Substitutions in a minibinder against a Rhodobacterales response regulator

Our target is a Rhodobacterales response regulator, of the kind with a CheY-like receiver domain and a winged-helix DNA-binding domain.

The target sequence, which may cover just one domain: MNAASQVLIVDDDQMMLDFTARALLSLGYESATETDAAIALRLLEENLQIRVLVIDLRLKVGSEGAQIARQALAIRPDIRVLLTSGDPAALQFAGRDMPQDVELLPKPYRRHDLAARMSRFIDPDAATIGAGLK

The starting minibinder: SEEAIKIIERYEKELKRILKKIEKDPSNKELIEEFKKLIKELKDLIEKFKREGLISEDEYRYAKKKPANLIAYFEFLLEEAEEKEN

Predicted complex (target, then binder):
């Protein structure tokens, strides 16, 4: 795990992990990738520099990334979550009961979609003309 | 059915193989057209299997992520290639 990582990406598809990590790096954000939900939760607990969790709604048949997102916020209430899915209806349904710290990001997403979210989550003061700089 | 899932997985594997080739030669129009044809076939097949009851609701929801992931990577590869040419 890179000590400079600000984003943790969780998806069981290695191609998506590679794509999202490369897209984030091109925007200046270092990330860690993981396929296992239990390991991801441990990484969040152990690595306070992680500020954003990007997690897929379906990590395996029958799984729910929404439940993992809730567990992550219980352990680390200071993070923001991007809940992703290739099924917009399922994503909207999962999002109905989620905290405001969770935003929905339908697949396919592009580099620009990530940029907009990261700027608000990690550098909100820069995006809002430094209103949160103290 | 296991046969339906194996067919979906075979399409995914072939599409990923094509994407690796596109990454090495992103101006290859034949590869791009083959990707577009096969991704449409995969999307149609997943919907057909669901309609025919050959995959469960959970299997369908999981399967739908596959074309979304493949398309996202495809578009990323094309975007990277354009940036390198400029």
């Amino acid at each position: 795990m890179n000590a400079a990582s600000q984003v943790l990406i969780v998806d069981d598809d290695q191609m998506m992990l590679d794509f999202t990590a490369r897209a984030l790096l091109s925007l200046g954000y270092e990330s860690a990738t993981e396929t296992d939900a239990a390991i991801a939760l441990r990484l969040l607990e152990e690595n306070l520099q992680i500020r954003v969790l990007v997690i897929d709604l379906r990590l395996k048949v029958g799984s729910e990334g929404a439940q993992i997102a809730r567990q992550a916020l219980a352990i680390r209430p200071d993070i923001r979550v991007l809940l992703t899915s290739g099924d917009p209806a399922a994503l909207q349904f999962a999002g109905r009961d989620m905290p405001q710290d969770v935003e929905l990001l339908p697949k396919p997403y592009r580099r620009h979609d990530l940029a907009a979210r990261m700027s608000r989550f990690i550098d909100p003061d820069a995006a809002t003309i430094g209103a949160g700089l103290k | 059915s296991e046969e339906a899932i194996k067919i979906i997985e075979r399409y995914e594997k072939e599409l990923k193989r094509i994407l690796k080739k596109i990454e090495k030669d992103p101006s290859n129009k034949e590869l791009i057209e083959e990707f577009k044809k096969l991704i449409k076939e995969l999307k149609d097949l997943i919907e057909k299997f669901k309609r025919e009851g050959l995959i469960s609701e959970d299997e369908y929801r999981y399967a739908k992520k596959k074309p979304a992931n493949l398309i996202a990577y495809f578009e990323f590869l094309l975007e990277e290639a354009e940036e390198k040419e400029n």

Every structure and outcome here is computed, and none has been confirmed by experiment.

We begin with the binder substitution Y62R and its predicted consequence: binding worsens greatly. Tyr62, on the binder's third helix, hydrogen-bonds to target Asp12 and rests against Asp12, Lys60 and Val61. Arginine only grazes Val61, and nearby binder residues lose packing too. The flat aromatic ring probably fits these target loops in a way a flexible, charged chain cannot. The starting design remains our best so far, the incumbent.

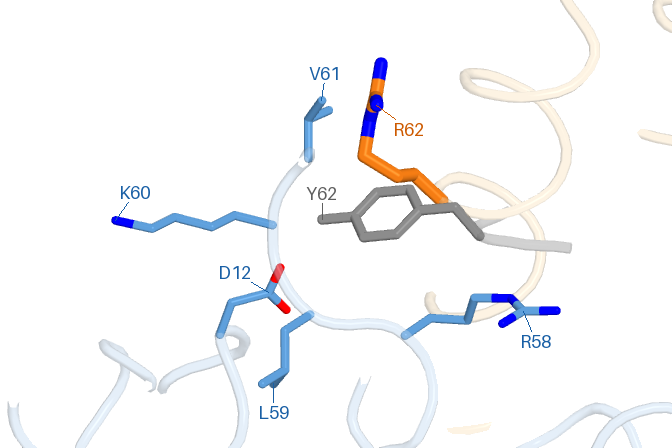
Y62R, with the old side chain gray, the new one orange, and target residues, including Asp12, Lys60 and Val61, blue. These views use one predicted model apiece and draw its polar contacts as dashes; some don't hold up in repeat predictions, and the text doesn't count them.

The A72Y candidate's affinity is estimated to be lower than the incumbent's. Ala72, further along that helix, touches target Phe19 and Pro108. Tyrosine adds target Met16 and Tyr109, hydrogen-bonding to the latter's backbone, but binder Lys64 and Ala68 lose packing. In these surroundings, the extra bulk may displace its neighbours.

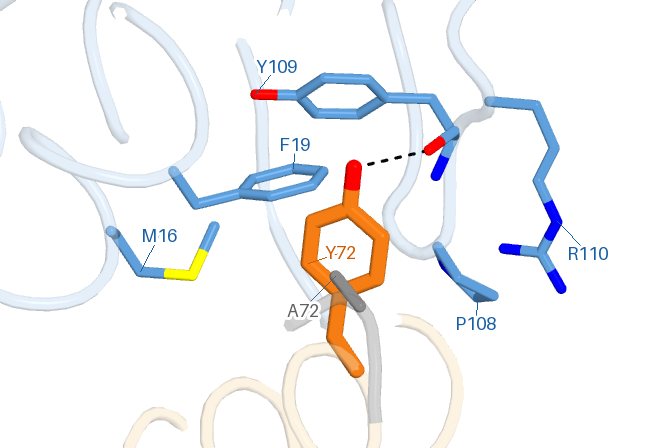
A72Y beside target Met16, Phe19, Pro108 and Tyr109.

It seems from the prediction that K65N binds more strongly than the incumbent. Lys65, on the third helix, forms salt bridges with target Asp11, Asp12 and Asp56, but sits near the target's positive Lys107. Asparagine gives up both the bridges and the repulsion, and hydrogen-bonds to target Asp56 and the backbones of Arg58 and Gly86. A neutral polar group can apparently serve this acidic pocket too. We carry K65N forward.

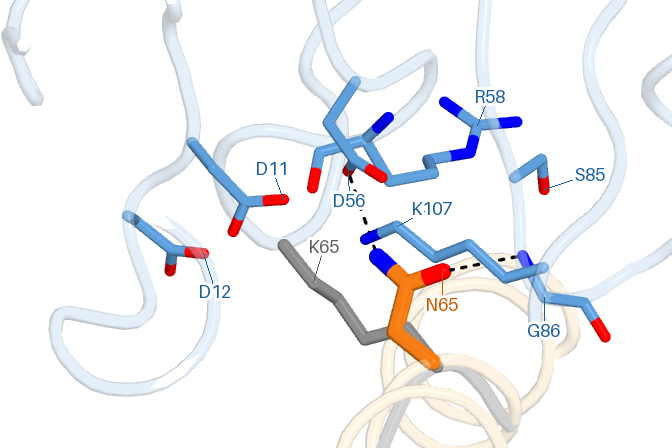
K65N among target Asp11, Asp12, Asp56, Arg58, Gly86 and Lys107.

For E79D, the modelled consequence is that binding holds. The shorter acid, late in the third helix, exchanges a salt bridge with target Arg111 for one with Arg110. That looks like an even trade, and Glu79 stays.

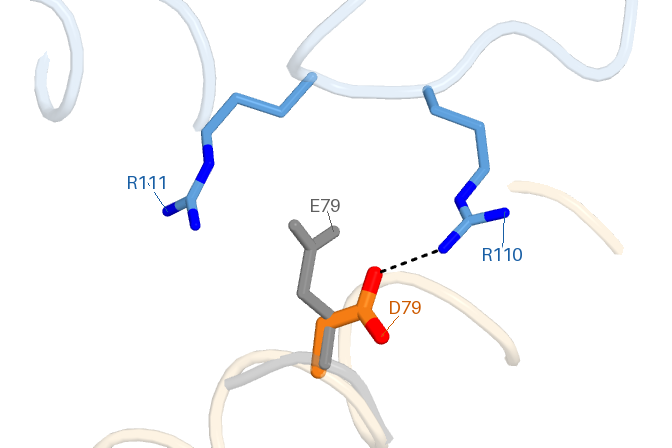
E79D with target Arg110 and Arg111.

With A72Q, estimated affinity falls below the incumbent's. Like tyrosine, glutamine reaches target Met16 and the Tyr109 backbone. Meanwhile binder Ala68 shifts from target Lys107 to Gly86, and binder Glu79 loses its bridge to target Arg111. Those changes may outweigh the local gain.

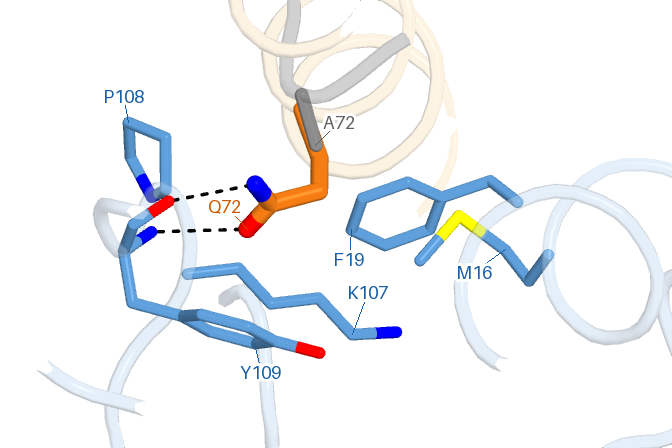
A72Q near target Met16, Phe19, Pro108 and Tyr109.

The R61L candidate appears, by computation, to bind about as strongly as the incumbent. On the third helix, leucine removes a positive charge near target Arg58 and lies against Arg58 and Asp87. However, binder Lys64 loses its salt bridge to that aspartate, perhaps cancelling the benefit. We keep Arg61.

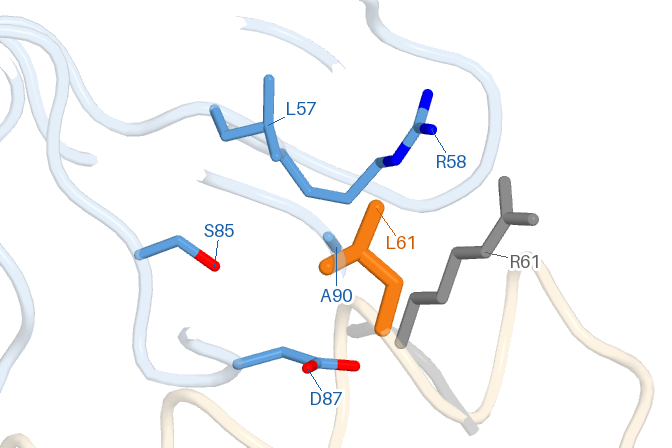
R61L alongside target Arg58 and Asp87.

Now it is L19I, on the binder's first helix, whose effect we consider: predicted binding holds. Both of these similar hydrophobic side chains only brush target Met15. Binder Ala72 gains contact with target Met16 to no evident advantage, and Leu19 stays.

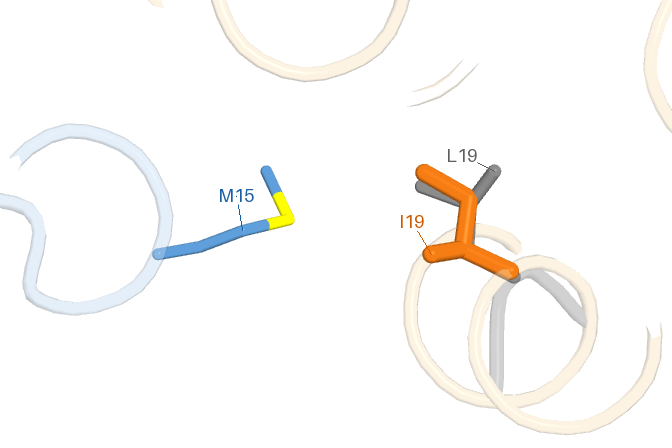
L19I next to target Met15.

The affinity of K64Y is estimated to be far below the incumbent's. Lys64, on the third helix, lies against target Asp87 and forms a salt bridge with it. Tyrosine touches target Gly86 and Asp87 but brings no positive charge, which suggests that the charge pairing is what matters here.

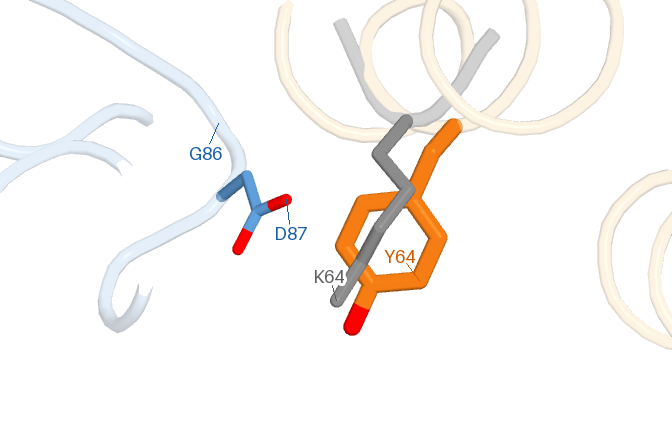
K64Y with target Gly86 and Asp87.

As modelled, Y73I seems to bind more strongly than the incumbent. Tyr73, on the third helix, touches target Met15 and Phe19 and hydrogen-bonds to Arg22. Isoleucine drops that bond and nestles among Met15, Met16 and Phe19. Binder Leu19 and Leu77 gain packing on this patch, although other contacts are lost. A compact, branched hydrocarbon plausibly suits this greasy target helix better. Y73I joins K65N in the incumbent.

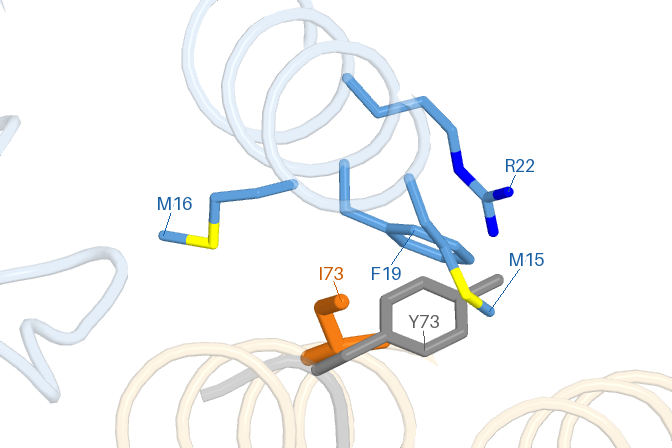
Y73I facing target Met15, Met16, Phe19 and Arg22.

We turn to R17A together with N65K: computed binding is about unchanged. Binder position 17, on the first helix, has no lasting contact with the target as either residue. Lys65 recovers its bridges to target Asp11, Asp12 and Asp56, along with its closeness to Lys107. The contacts don't explain why lysine now draws level, and neither substitution is kept.

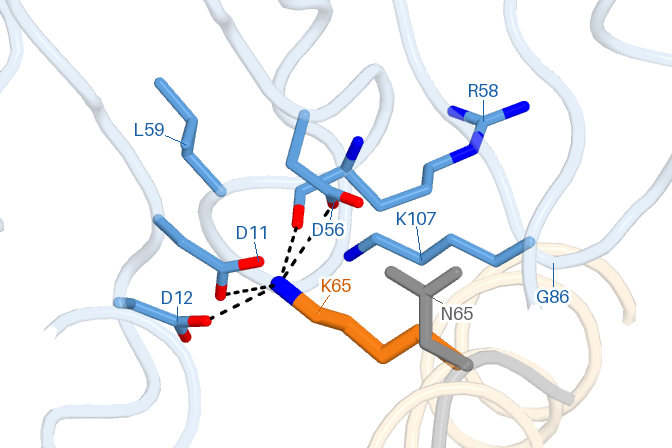
N65K among target Asp11, Asp12, Asp56, Arg58 and Lys107.

The candidate combining K64W and N69H has a far lower estimated affinity than the incumbent. Tryptophan loses the bridge to target Asp87 and scarcely reaches Gly86. On the same helix, histidine keeps Asn69's hydrogen bonds to target Asp13 and Lys107 and adds Asp11. Given K64Y, the lost bridge is a reasonable suspect, but we cannot separate the two substitutions.

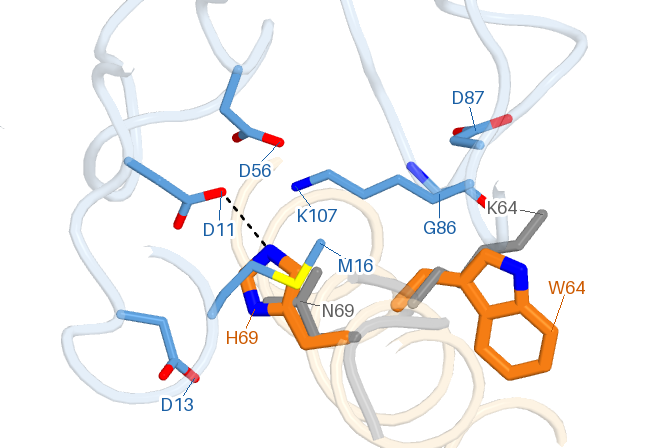
K64W and N69H with target Asp11, Asp13, Gly86, Asp87 and Lys107.

On the present incumbent, A72Q seems to leave predicted binding about as strong. Glutamine keeps alanine's contacts with target Met16 and Pro108 and bonds to the Tyr109 backbone, while binder Lys64, Asn65 and Ala68 give up some contact. Only Y73I has changed since our earlier A72Q candidate, so the smaller neighbour may make glutamine easier to accommodate. The incumbent stands.

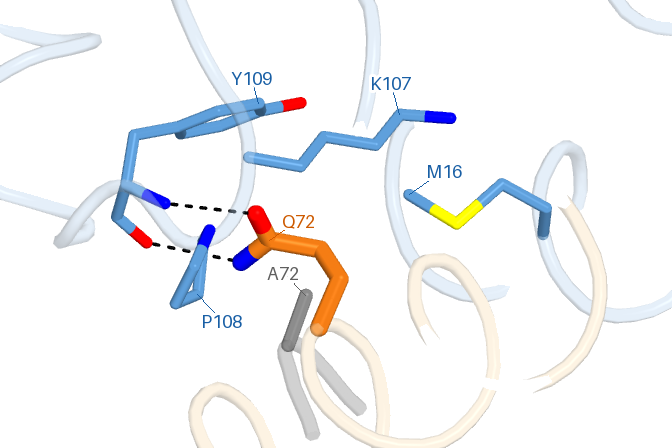
A72Q beside target Met16, Lys107, Pro108 and Tyr109.

Next it is R61L, now in the presence of Ile73: modelled binding holds. Both side chains lean on target Arg58, and leucine removes the like-charge pairing. That repulsion apparently costs little, and Arg61 remains.

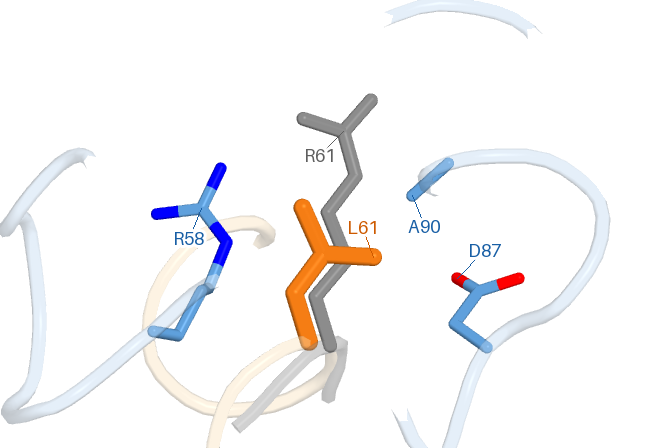
R61L near target Arg58, Asp87 and Ala90.

With N65K and A72Q together, affinity is estimated to be higher than the incumbent's. Lysine replaces asparagine's neutral hydrogen bonding with salt bridges to target Asp11, Asp12 and Asp56, this time without a close approach to Lys107. Glutamine adds its bond to the target's Tyr109 backbone, and binder Asn69 gains one to target Asp11. Neither substitution helped this incumbent in separate candidates, so the benefit probably depends on the combination. Both are carried forward.

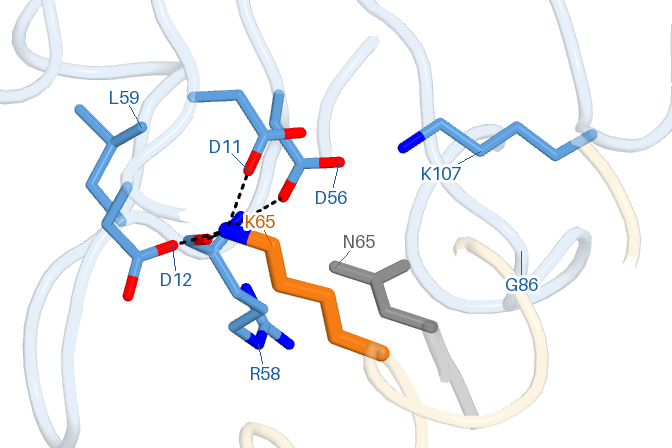
N65K with target Asp11, Asp12, Asp56, Arg58 and Lys107.

It seems that E75H binds about as strongly as the incumbent in the prediction. Glu75, on the third helix, only skims target Pro108, whereas histidine settles against it. The added contact appears to be worth little, and we keep glutamate.

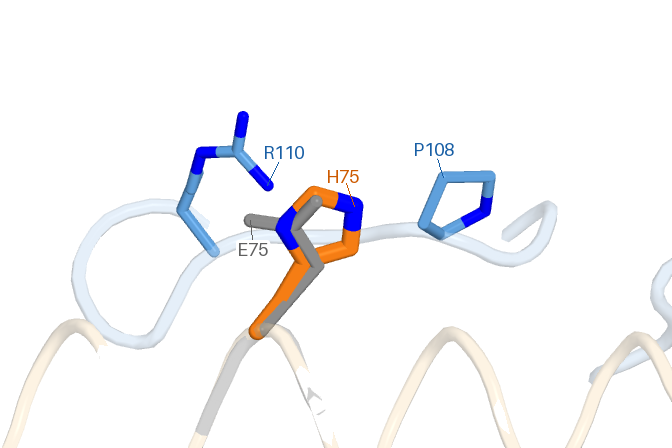
E75H beside target Pro108 and Arg110.

For E83A, near the end of the third helix, the expected result is that binding holds. Alanine loses the salt bridge to target Arg111, and binder Phe76 also parts from that arginine. A peripheral bridge may contribute little because water competes for both charges. The incumbent is unchanged.

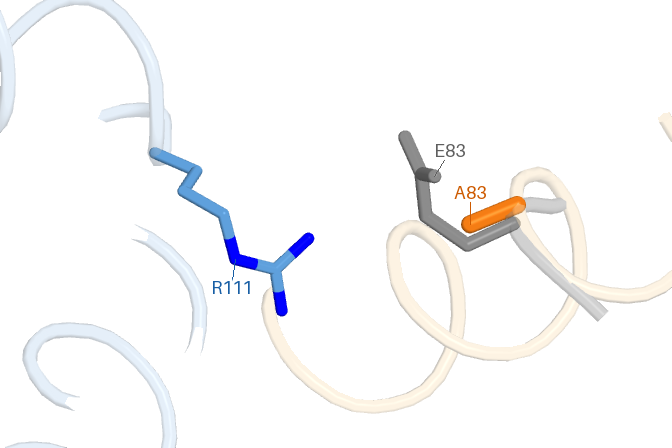
E83A with target Arg111.

The estimated affinity of K65Y with N69I is far lower than the incumbent's. Tyrosine still touches target Arg58 but abandons the aspartate bridges. Isoleucine rests on target Asp13 and Met16, without asparagine's hydrogen bonds to Asp11, Asp13 and Lys107. Binder Tyr62 also loses its bond to target Asp12. Covering charged groups without supplying partners is probably costly, though we cannot divide the blame. Neither substitution is kept.

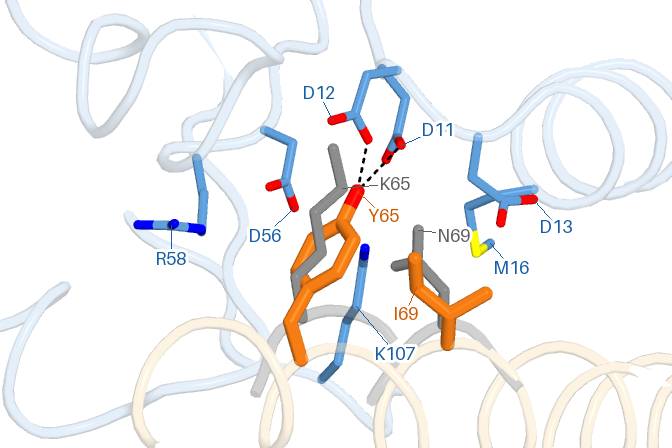
K65Y and N69I among target Asp11, Asp12, Asp13, Met16, Asp56, Arg58 and Lys107.

The best design overall is therefore the candidate made by N65K with A72Q. Because position 65 has returned to lysine, it differs from the start only by A72Q and Y73I. It is predicted to bind far better than the start, and its interface is modelled with confidence.

Its sequence: SEEAIKIIERYEKELKRILKKIEKDPSNKELIEEFKKLIKELKDLIEKFKREGLISEDEYRYAKKKPANLIQIFEFLLEEAEEKEN

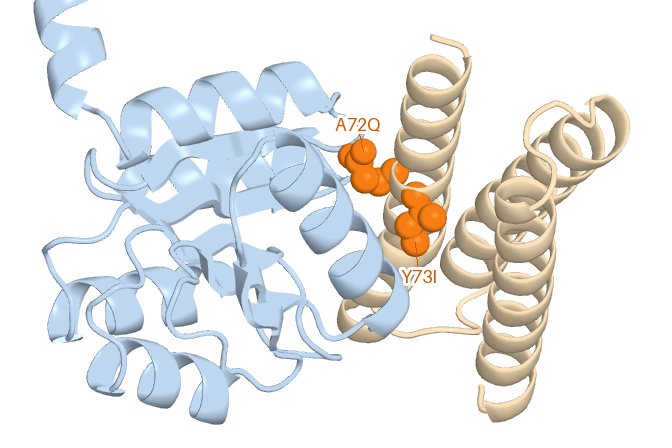
The final complex, with the target pale blue, the binder pale orange, and the A72Q and Y73I side chains as orange spheres.

So what does this target want? The predictions favor a binder whose third helix offers polar partners to the target's acidic region and hydrocarbon to its hydrophobic helix. On the polar side, that means Tyr62 against target Asp12, Lys60 and Val61, a positive Lys64 for target Asp87, and hydrogen-bond donors at binder positions 65 and 69 for the aspartate cluster. Asparagine serves at 69, while the choice of lysine or asparagine at 65 depends on the surrounding sequence.

On the hydrophobic side, they favor a compact Ile73 on target Met15, Met16 and Phe19. Binder Gln72, reaching the target's Tyr109 backbone, pays off here only alongside Ile73 and Lys65. The substitutions tried at binder positions 19, 61, 75, 79 and 83 make little predicted difference. The predictions argue against arginine at 62, an aromatic ring at 64, hydrophobic replacements at 65 and 69 together, and a large residue at 72 while 73 is still tyrosine.